The target is protein E6 from Dyoxipapillomavirus 2, or possibly one domain of it. The binding site spans helices, strands and loops, and mixes hydrophobic side chains with charged and polar ones.

Target sequence: MAGFKTLTELLRNTPYTRDTLRLPCIFCQTILEKKDLTSFSYKRLRLINLDDRYYAACISCTLRAAELDRIEHTQCTIEGDGVILFTNKRLEDICMRCYMCAKLLRETEKLECMWLKKPFKLISDTWRGLCRHCLIDDDRGDSHYSRY

The starting design is a helical minibinder of 66 residues: MKEDEELKEIEKKTSKAMIEVIKVQDLLDEEGNEEKDEKRLKKIKKAFKILKEARKFIKKKAKKEK

Modelled complex:
């Protein structure tokens, strides 16, 4: 069986609630707290099933993993017009995540970054941009939402 | 010391494993690609083993430093 891919799908199809679910972080094996579950769902991160057990990711490990990937594997940084030229796709048609916090970007977030001339990054062969929260933090020089 | 060198190696392996795991999120967003999902899960399983071994080492060291 393929299993559940998202937290919403798991909660909808099992007797577990957010209060009863004990879901370990794949990075640190610590059971996610309520704030971690909310963040995981908001970011639309996918569950990982290993040996018939589901894993998610806590906030701090997600941020650290995204940071490590960005630092070690950024291949280029360009504006949205360049991404369109490089891929021959509209930004709306490119599925991408935030390079700061791993949140799945909405169409409006990608377009906002292009209009404000904020950078898009090619990291590990995958295009990424900034989500609205991280874009606001970048403009103010304050990362209180996603910073450690 | 040997312990310090072992810790540095474990931290390096942990960093690489974390990167492999987070990269998978971008790839899992692609729908209808079940063959690639199996390959990705094999890589994640290897990375997960590294993360678990690193956790065990850190717990063991913490007990000794009590």
């Amino acid at each position: 069986m393929a299993g559940f891919k998202t937290l919403t799908e798991l909660l909808r199809n099992t007797p577990y609630t957010r209060d009863t679910l004990r879901l370990p972080c794949i990075f640190c094996q610590t059971i996610l707290e309520k704030k971690d579950l909310t963040s995981f769902s908001y970011k639309r991160l996918r569950l990982i099933n290993l040996d018939d057990r589901y894993y998610a990711a806590c906030i701090s490990c997600t941020l650290r993993a995204a940071e490590l990937d960005r630092i070690e594997h950024t291949q280029c940084t360009i504006e949205g017009d360049g991404v369109i030229l490089f891929t021959n796709k509209r930004l709306e048609d490119i599925c991408m995540r935030c390079y700061m916090c791993a949140k799945l970007l909405r169409e409006t977030e990608k377009l906002e970054c292009m209009w404000l001339k904020k950078p898009f990054k090619l990291i590990s062969d995958t295009w990424r941009g900034l989500c609205r929260h991280c874009l606001i933090d970048d403009d103010r020089g304050d990362s209180h939402y996603s910073r450690y | 010391m040997k312990e310090d060198e072992e810790l540095k190696e474990i931290e390096k392996k942990t960093s690489k494993a974390m990167i492999e795991v987070i990269k998978v999120q971008d790839l899992l967003d692609e729908e209808g690609n079940e063959e690639k999902d199996e390959k990705r899960l094999k890589k994640i399983k290897k990375a997960f083993k590294i993360l678990k071994e690193a956790r065990k080492f850190i717990k063991k060291k913490a007990k000794k430093e009590k």

Every structure and outcome here is a computed prediction, plausible but untested by experiment. Each round mutates the best design so far, called the incumbent. Mutations always belong to the binder, and the residues they touch belong to the target.

What does S15D+I22L do? On the binder's first helix, S15 rests against target L68, while I22 sits among F27, A65 and D69.

Result: Predicted affinity is lower, and the starting design stays. D15 adds a salt bridge to R64, but L22 trades F27 and D69 for A66, and binder K23 leaves S124. Leucine branches farther from the backbone than isoleucine and may fit less well, though the two mutations are not separated here.

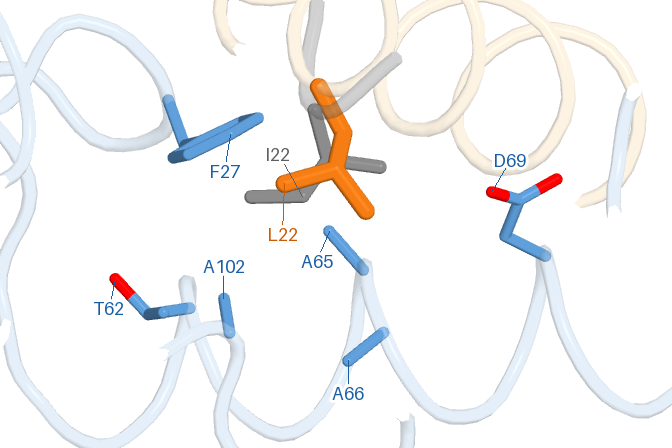
I22L is shown near target F27, A65, A66 and D69, with the old side chain gray, the new one orange and the target's residues blue. In every panel, a dashed line is a polar contact in that particular model; some don't hold up in repeat predictions, and the text doesn't count them.

How about Q25Y+L51T? Binder Q25 touches L45, R46 and R97 and hydrogen-bonds to the backbone of R46. On the second helix, L51 lies against F27.

Result: Predicted affinity is much lower, and no reliable binding pose emerges. Tyrosine may be unable to reproduce glutamine's hydrogen bond, and threonine offers F27 less hydrophobic surface.

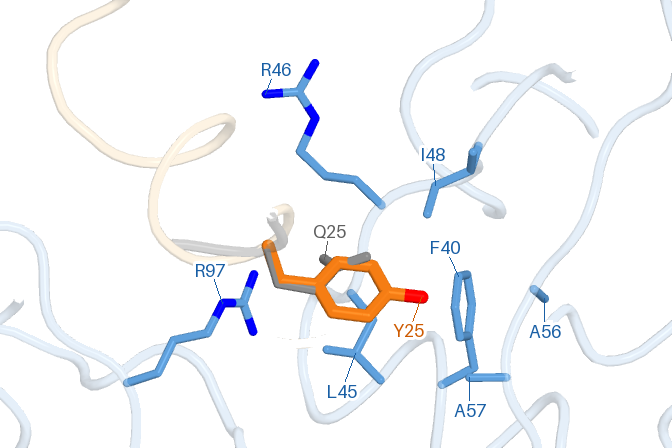
Q25Y is shown with target L45, R46 and R97.

What happens with M18F alone? Binder M18 reaches from the first helix to F27, C61, R64, A65 and L68.

Result: The mutant has far lower predicted affinity. F18 touches the same residues, but binder I22 loses F27. A rigid ring probably cannot settle where flexible methionine does without disturbing its neighbors.

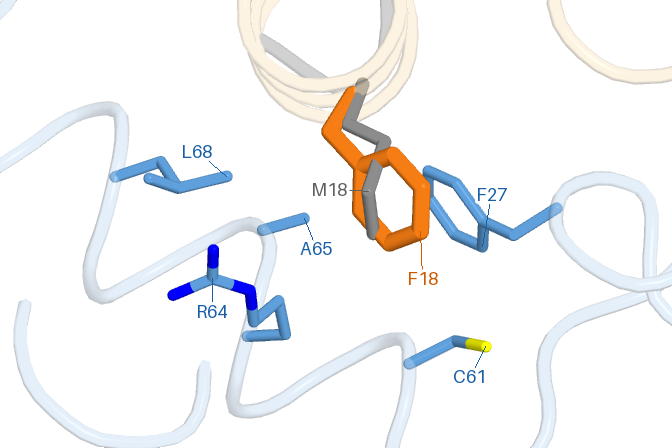
M18F appears among target F27, C61, R64, A65 and L68.

Where does I19K+I44Y lead? Binder I19 contacts L68, D69, E72 and H73, while I44, on the second helix, meets the strand residues I48 and L50.

Result: Predicted affinity is much lower, with no dependable pose to inspect. Despite the acidic residues nearby, lysine may sacrifice useful packing, or tyrosine may crowd the strand.

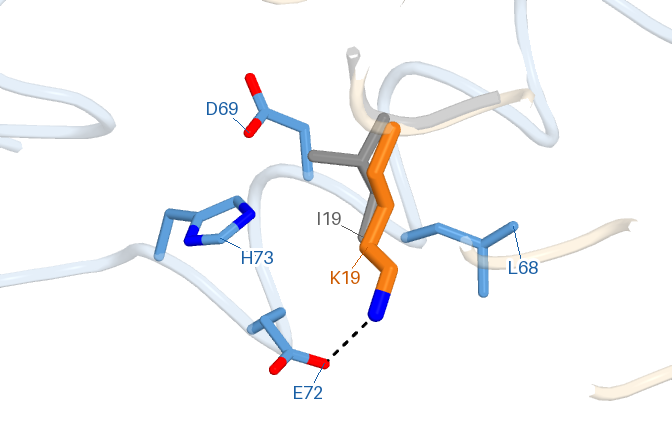
I19K is drawn beside target L68, D69, E72 and H73.

What should we expect from I22V+F48M? Binder I22 touches F27, A65 and D69, and the ring of F48 lies against I26, Q29, L50 and Y55.

Result: The pair gives far lower predicted affinity, and the binder's placement is uncertain. Trimming two hydrophobic side chains at once may loosen the packing of both helices.

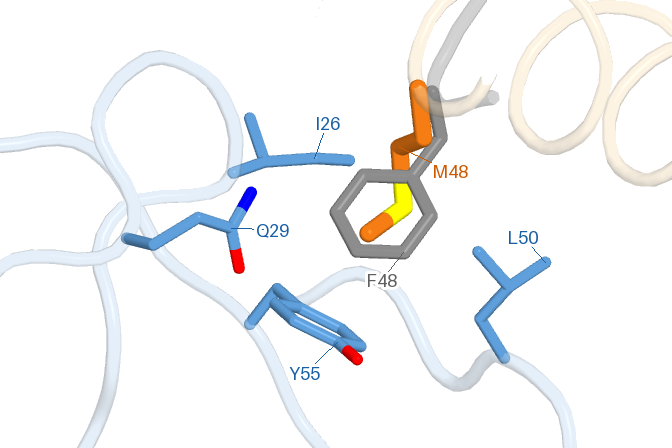
F48M is shown with target I26, Q29, L50 and Y55.

And K45E+L51R? Both positions lie on the binder's second helix, where K45 forms a salt bridge with D51 and L51 touches F27.

Result: Predicted affinity is much lower, and no convincing complex forms. Glutamate would face a like charge, and arginine would bring a charge to a hydrophobic contact, so either could be responsible.

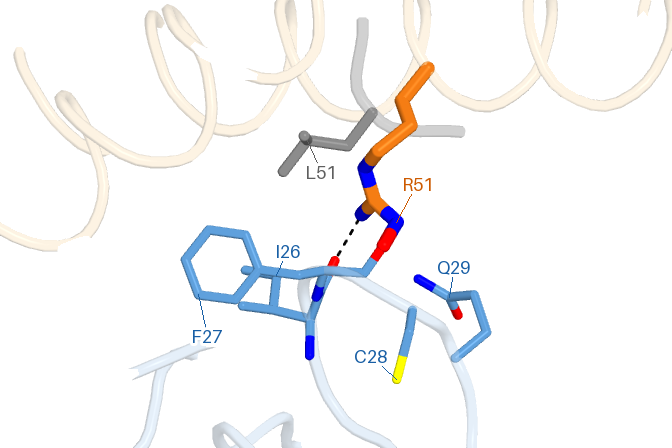
L51R appears beside target I26, F27, C28 and Q29.

How does V21N+I22L fare? These first-helix neighbors share target F27, with V21 also touching I26, and I22 touching A65 and D69.

Result: Predicted affinity comes out far lower, without a trustworthy pose. Both rounds with I22L have now lost ground, and the larger loss here may reflect placing a polar asparagine against hydrophobic residues.

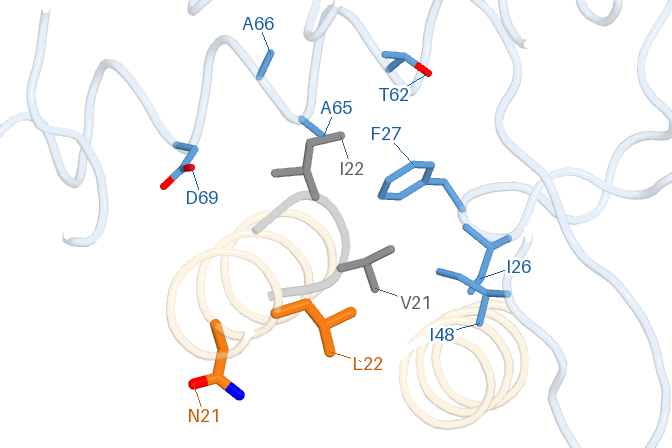
V21N+I22L is laid onto the earlier design's pose, near target I26, F27, A65 and D69.

What comes of D26H+L51Y? Binder D26 touches T126 and pairs with the positive charge of R128, while L51 leans on F27.

Result: Predicted affinity is much lower, and the pose is unresolved. Histidine would probably forfeit the salt bridge, and tyrosine may be too bulky for leucine's place.

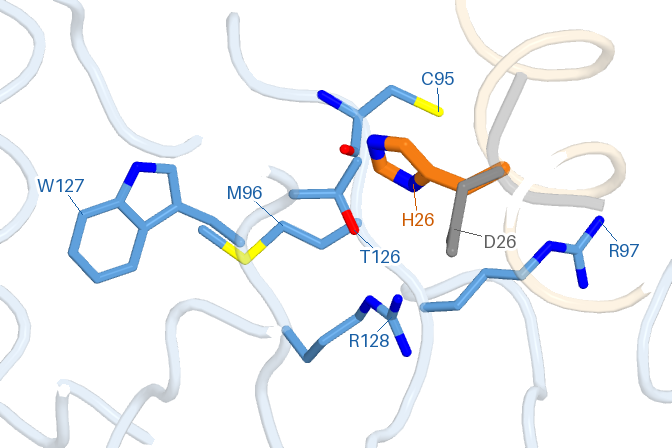
D26H is drawn near target R97, T126 and R128.

What if the mutations are K45Q+L51H? They replace the binder's lysine paired with D51 and its leucine next to F27.

Result: Again predicted affinity is far lower, with no reliable placement. Neutral glutamine cannot make a salt bridge, and histidine is more polar than leucine, so both changes could contribute.

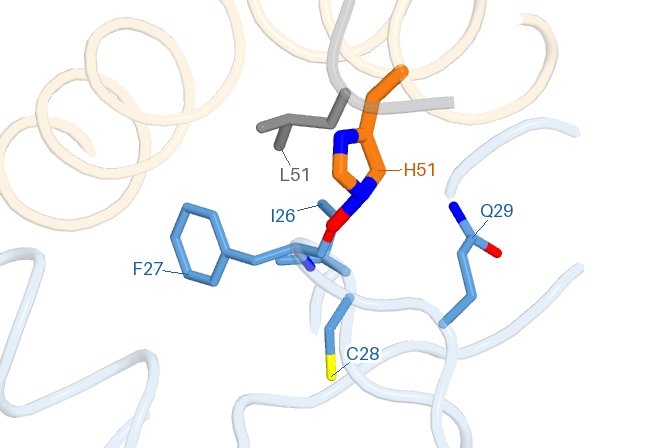
L51H is shown with target I26, F27, C28 and Q29.

What does S15D+R55P bring? Binder S15 touches L68. On the third helix, R55 rests on C28 and hydrogen-bonds to its backbone.

Result: Predicted affinity is higher, and this design becomes the incumbent. D15 keeps L68 and forms a salt bridge with R64. P55 gives up the hydrogen bond but touches C28 and Q29, while binder I58 gains F27 and C28, and K59 gains C28. Proline restricts the backbone and may settle the third helix against this target loop, although neither mutation is tested alone.

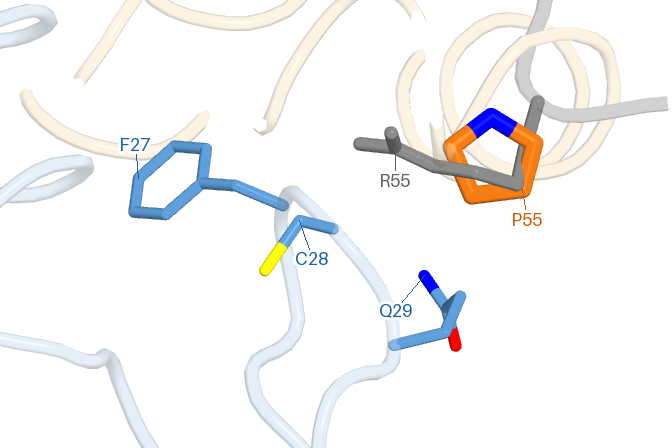
R55P appears beside target F27, C28 and Q29.

How does the incumbent respond to F48L? Binder F48 contacts I26, Q29, L50 and Y55 from the second helix.

Result: Lower predicted affinity leaves the incumbent in place. L48 retains only I26 and Y55. Binder K52 gains Q29, but P55 loses C28 and Q29, and I58 loses F27. In this background, the smaller side chain seems to unsettle the third helix's packing.

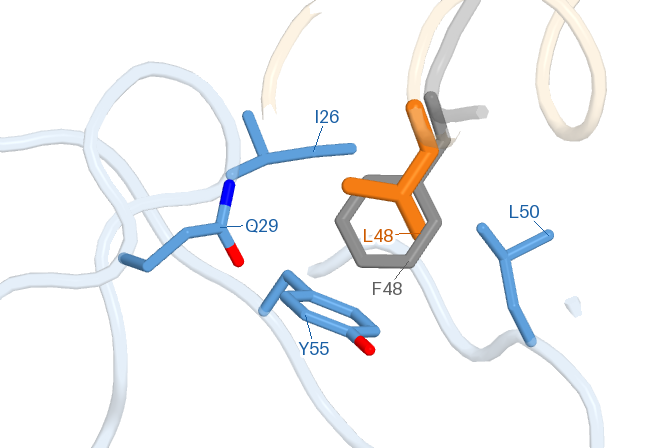
F48L is drawn with target I26, Q29, L50 and Y55.

What about D37L? Binder D37 sits on the second helix and makes no lasting contact with the target.

Result: Predicted affinity is much lower. L37 makes no lasting contact either, yet binder I22 loses F27, I44 loses I48 and P55 loses C28. The effect appears indirect, and contacts at the mutated position do not explain it.

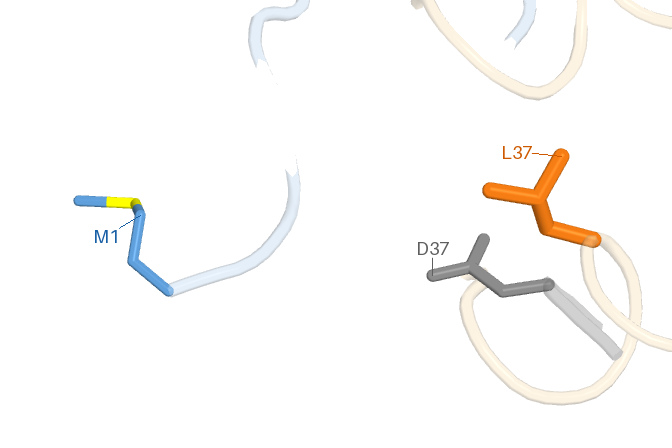
D37L is shown with target M1.

And what about K66Y? K66 ends the binder in a loop, with no regular partner on the target.

Result: The mutant's predicted affinity is higher, so K66Y joins S15D+R55P in the incumbent. Y66 finds no consistent partner in this round, but binder A62 now touches R64. The end of the third helix may sit differently, though the contacts leave the cause unclear.

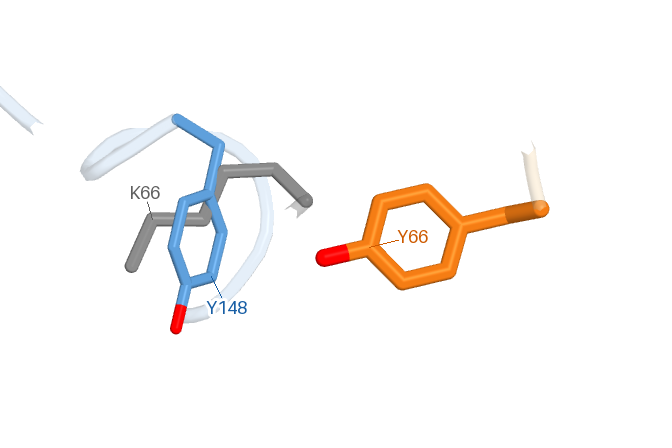
K66Y is shown with target Y148, the old binder laid onto the new pose.

What follows from L28G+L51F? On the first helix, binder L28 lies against R46 and hydrogen-bonds to it through its own backbone. L51 touches F27.

Result: Predicted affinity is far lower. G28 only grazes R46, and although F51 keeps F27, binder V21 loses I26, I22 loses F27 and D29 loses its salt bridge to R97. Glycine removes a side chain and may loosen the helix, while phenylalanine may crowd its neighbors.

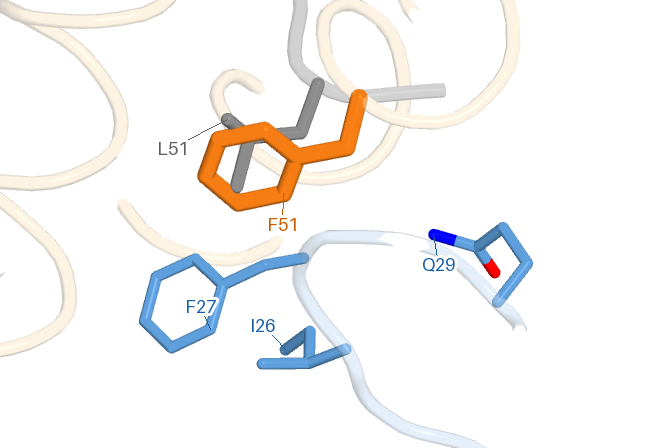
L51F appears near target I26, F27 and Q29.

Where does D15M+K45L take us? Binder D15 touches L68 and forms a salt bridge with R64, while K45 touches L50 and forms one with D51.

Result: Predicted affinity ends up much lower, with no credible pose. Neither hydrophobic replacement can pair with a charge, which may account for the loss.

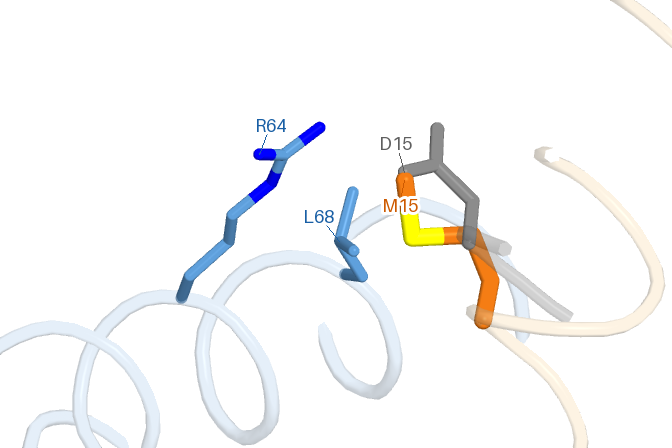
D15M is drawn beside target R64 and L68.

What happens with A47S+F48L? On the binder's second helix, A47 has no persistent target contact, and F48 still meets I26, Q29, L50 and Y55.

Result: Predicted affinity is higher, and both mutations are carried forward. S47 has no persistent contact either, while L48 touches I26, L50 and Y55. Binder L41 gains I48, and K52 reaches Q29 and hydrogen-bonds to Y55, suggesting a reseated helix. Since F48L alone lost ground earlier, its value seems to depend on context, which now includes both S47 and Y66.

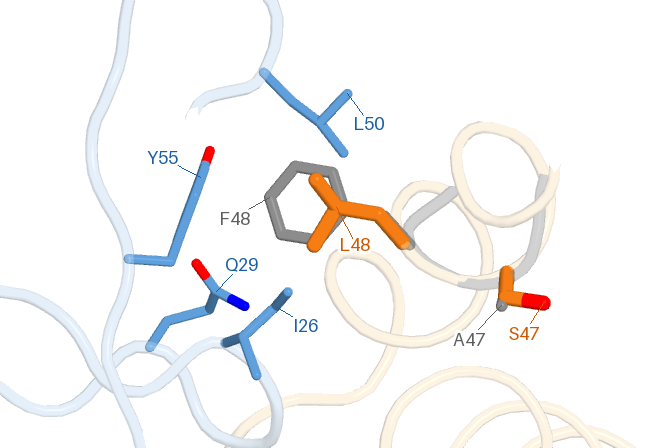
A47S+F48L is shown with target I26, Q29, L50 and Y55.

How does L51F+P55Q compare? Binder L51 touches F27, and P55 lies against C28 and Q29 of the same target loop.

Result: This pair has much lower predicted affinity. F51 reaches both I26 and F27, and Q55 hydrogen-bonds to the backbone of C28. Binder I22 trades F27 for D69, I44 replaces L41 against I48, and L48 loses L50. The new contacts seem to come at the expense of the surrounding fit.

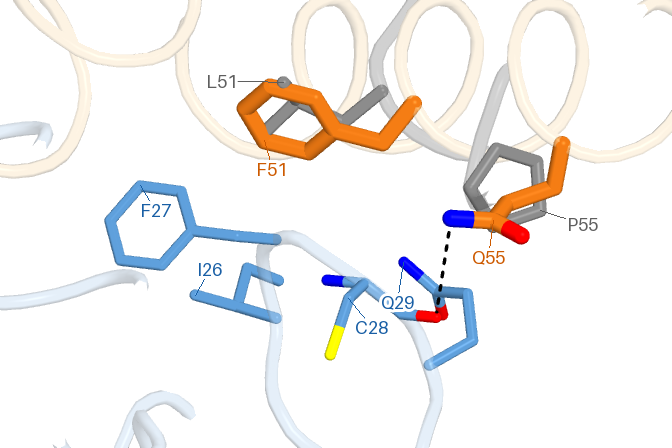
L51F+P55Q appears beside target I26, F27, C28 and Q29.

What do we get from M18F+Q25L? Binder M18 sits among F27, C61, R64, A65 and L68. Q25 touches L45 and R46 and hydrogen-bonds to the latter's backbone.

Result: Predicted affinity is far lower, and the binder cannot be placed reliably. M18F was already costly alone, and leucine's inability to make glutamine's hydrogen bond may add to the cost.

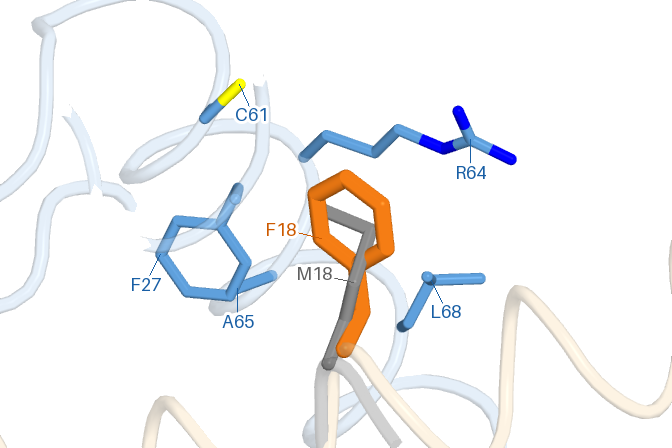
M18F is drawn among target F27, C61, R64, A65 and L68.

What does L28G+P55Q do? Binder L28 holds R46 through packing and a backbone hydrogen bond, while P55 touches C28 and Q29.

Result: Predicted affinity is much lower. G28 scarcely reaches R46, and Q55 keeps only C28. Binder I22 gains D69, and Q25 and L27 gain backbone hydrogen bonds to R97 and R46 respectively, but D29 loses C95 and its salt bridge to R97, and L41 loses I48. That bridge disappears in both rounds with L28G, hinting that glycine disturbs this end of the first helix.

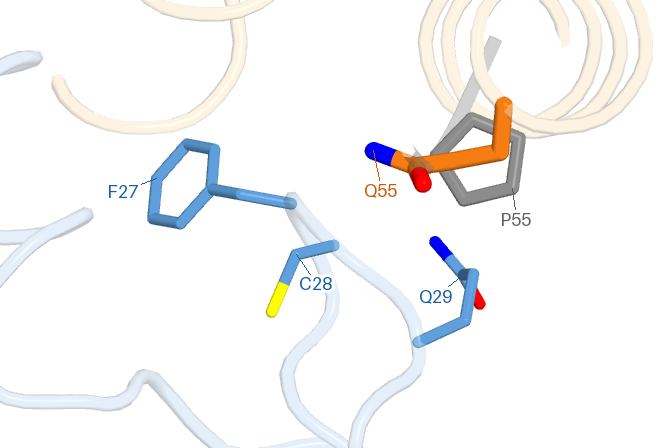
P55Q is shown with target F27, C28 and Q29.

The best design overall carries S15D+A47S+F48L+R55P+K66Y. Its modelled interface is confident, and its predicted affinity is far higher than that of the starting design.

Final sequence: MKEDEELKEIEKKTDKAMIEVIKVQDLLDEEGNEEKDEKRLKKIKKSLKILKEAPKFIKKKAKKEY

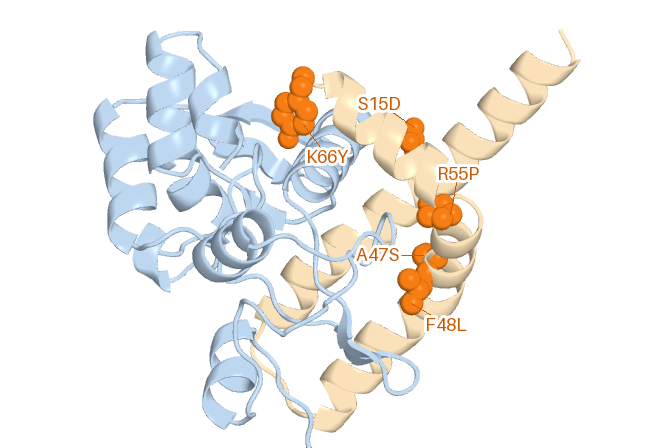
The whole final complex is shown with the target pale blue, the binder pale orange and the side chains that differ from the start as orange spheres.

So what does this target want from a binder? The predictions favor nonaromatic hydrophobic side chains around target F27, supplied by binder M18, V21, I22, L51 and I58. Binder I19 extends the packing toward L68, while L41, I44 and L48 cover the strands bearing I48, L50 and Y55. Proline is favored at binder position 55 and tyrosine at 66, where it touches S60 in the final model. Leucine at 48 is favored only in the design that also has S47 and Y66.

Around this center, the predictions favor matched polar partners. Binder D26, D29, K45 and E65 pair with target R128, R97, D51 and R64 respectively. Binder Q25 and the backbone of L28 hydrogen-bond to R46, and K52 to Y55. D15 still touches L68, though its salt bridge is absent from the final model.

The predictions disfavor phenylalanine at binder position 18 and leucine at 37, each tested alone. On the less direct evidence of paired mutations, they also disfavor aromatic or polar residues at 51, glycine at 28, replacements for V21 or I22, and giving up the salt bridges that border the hydrophobic center.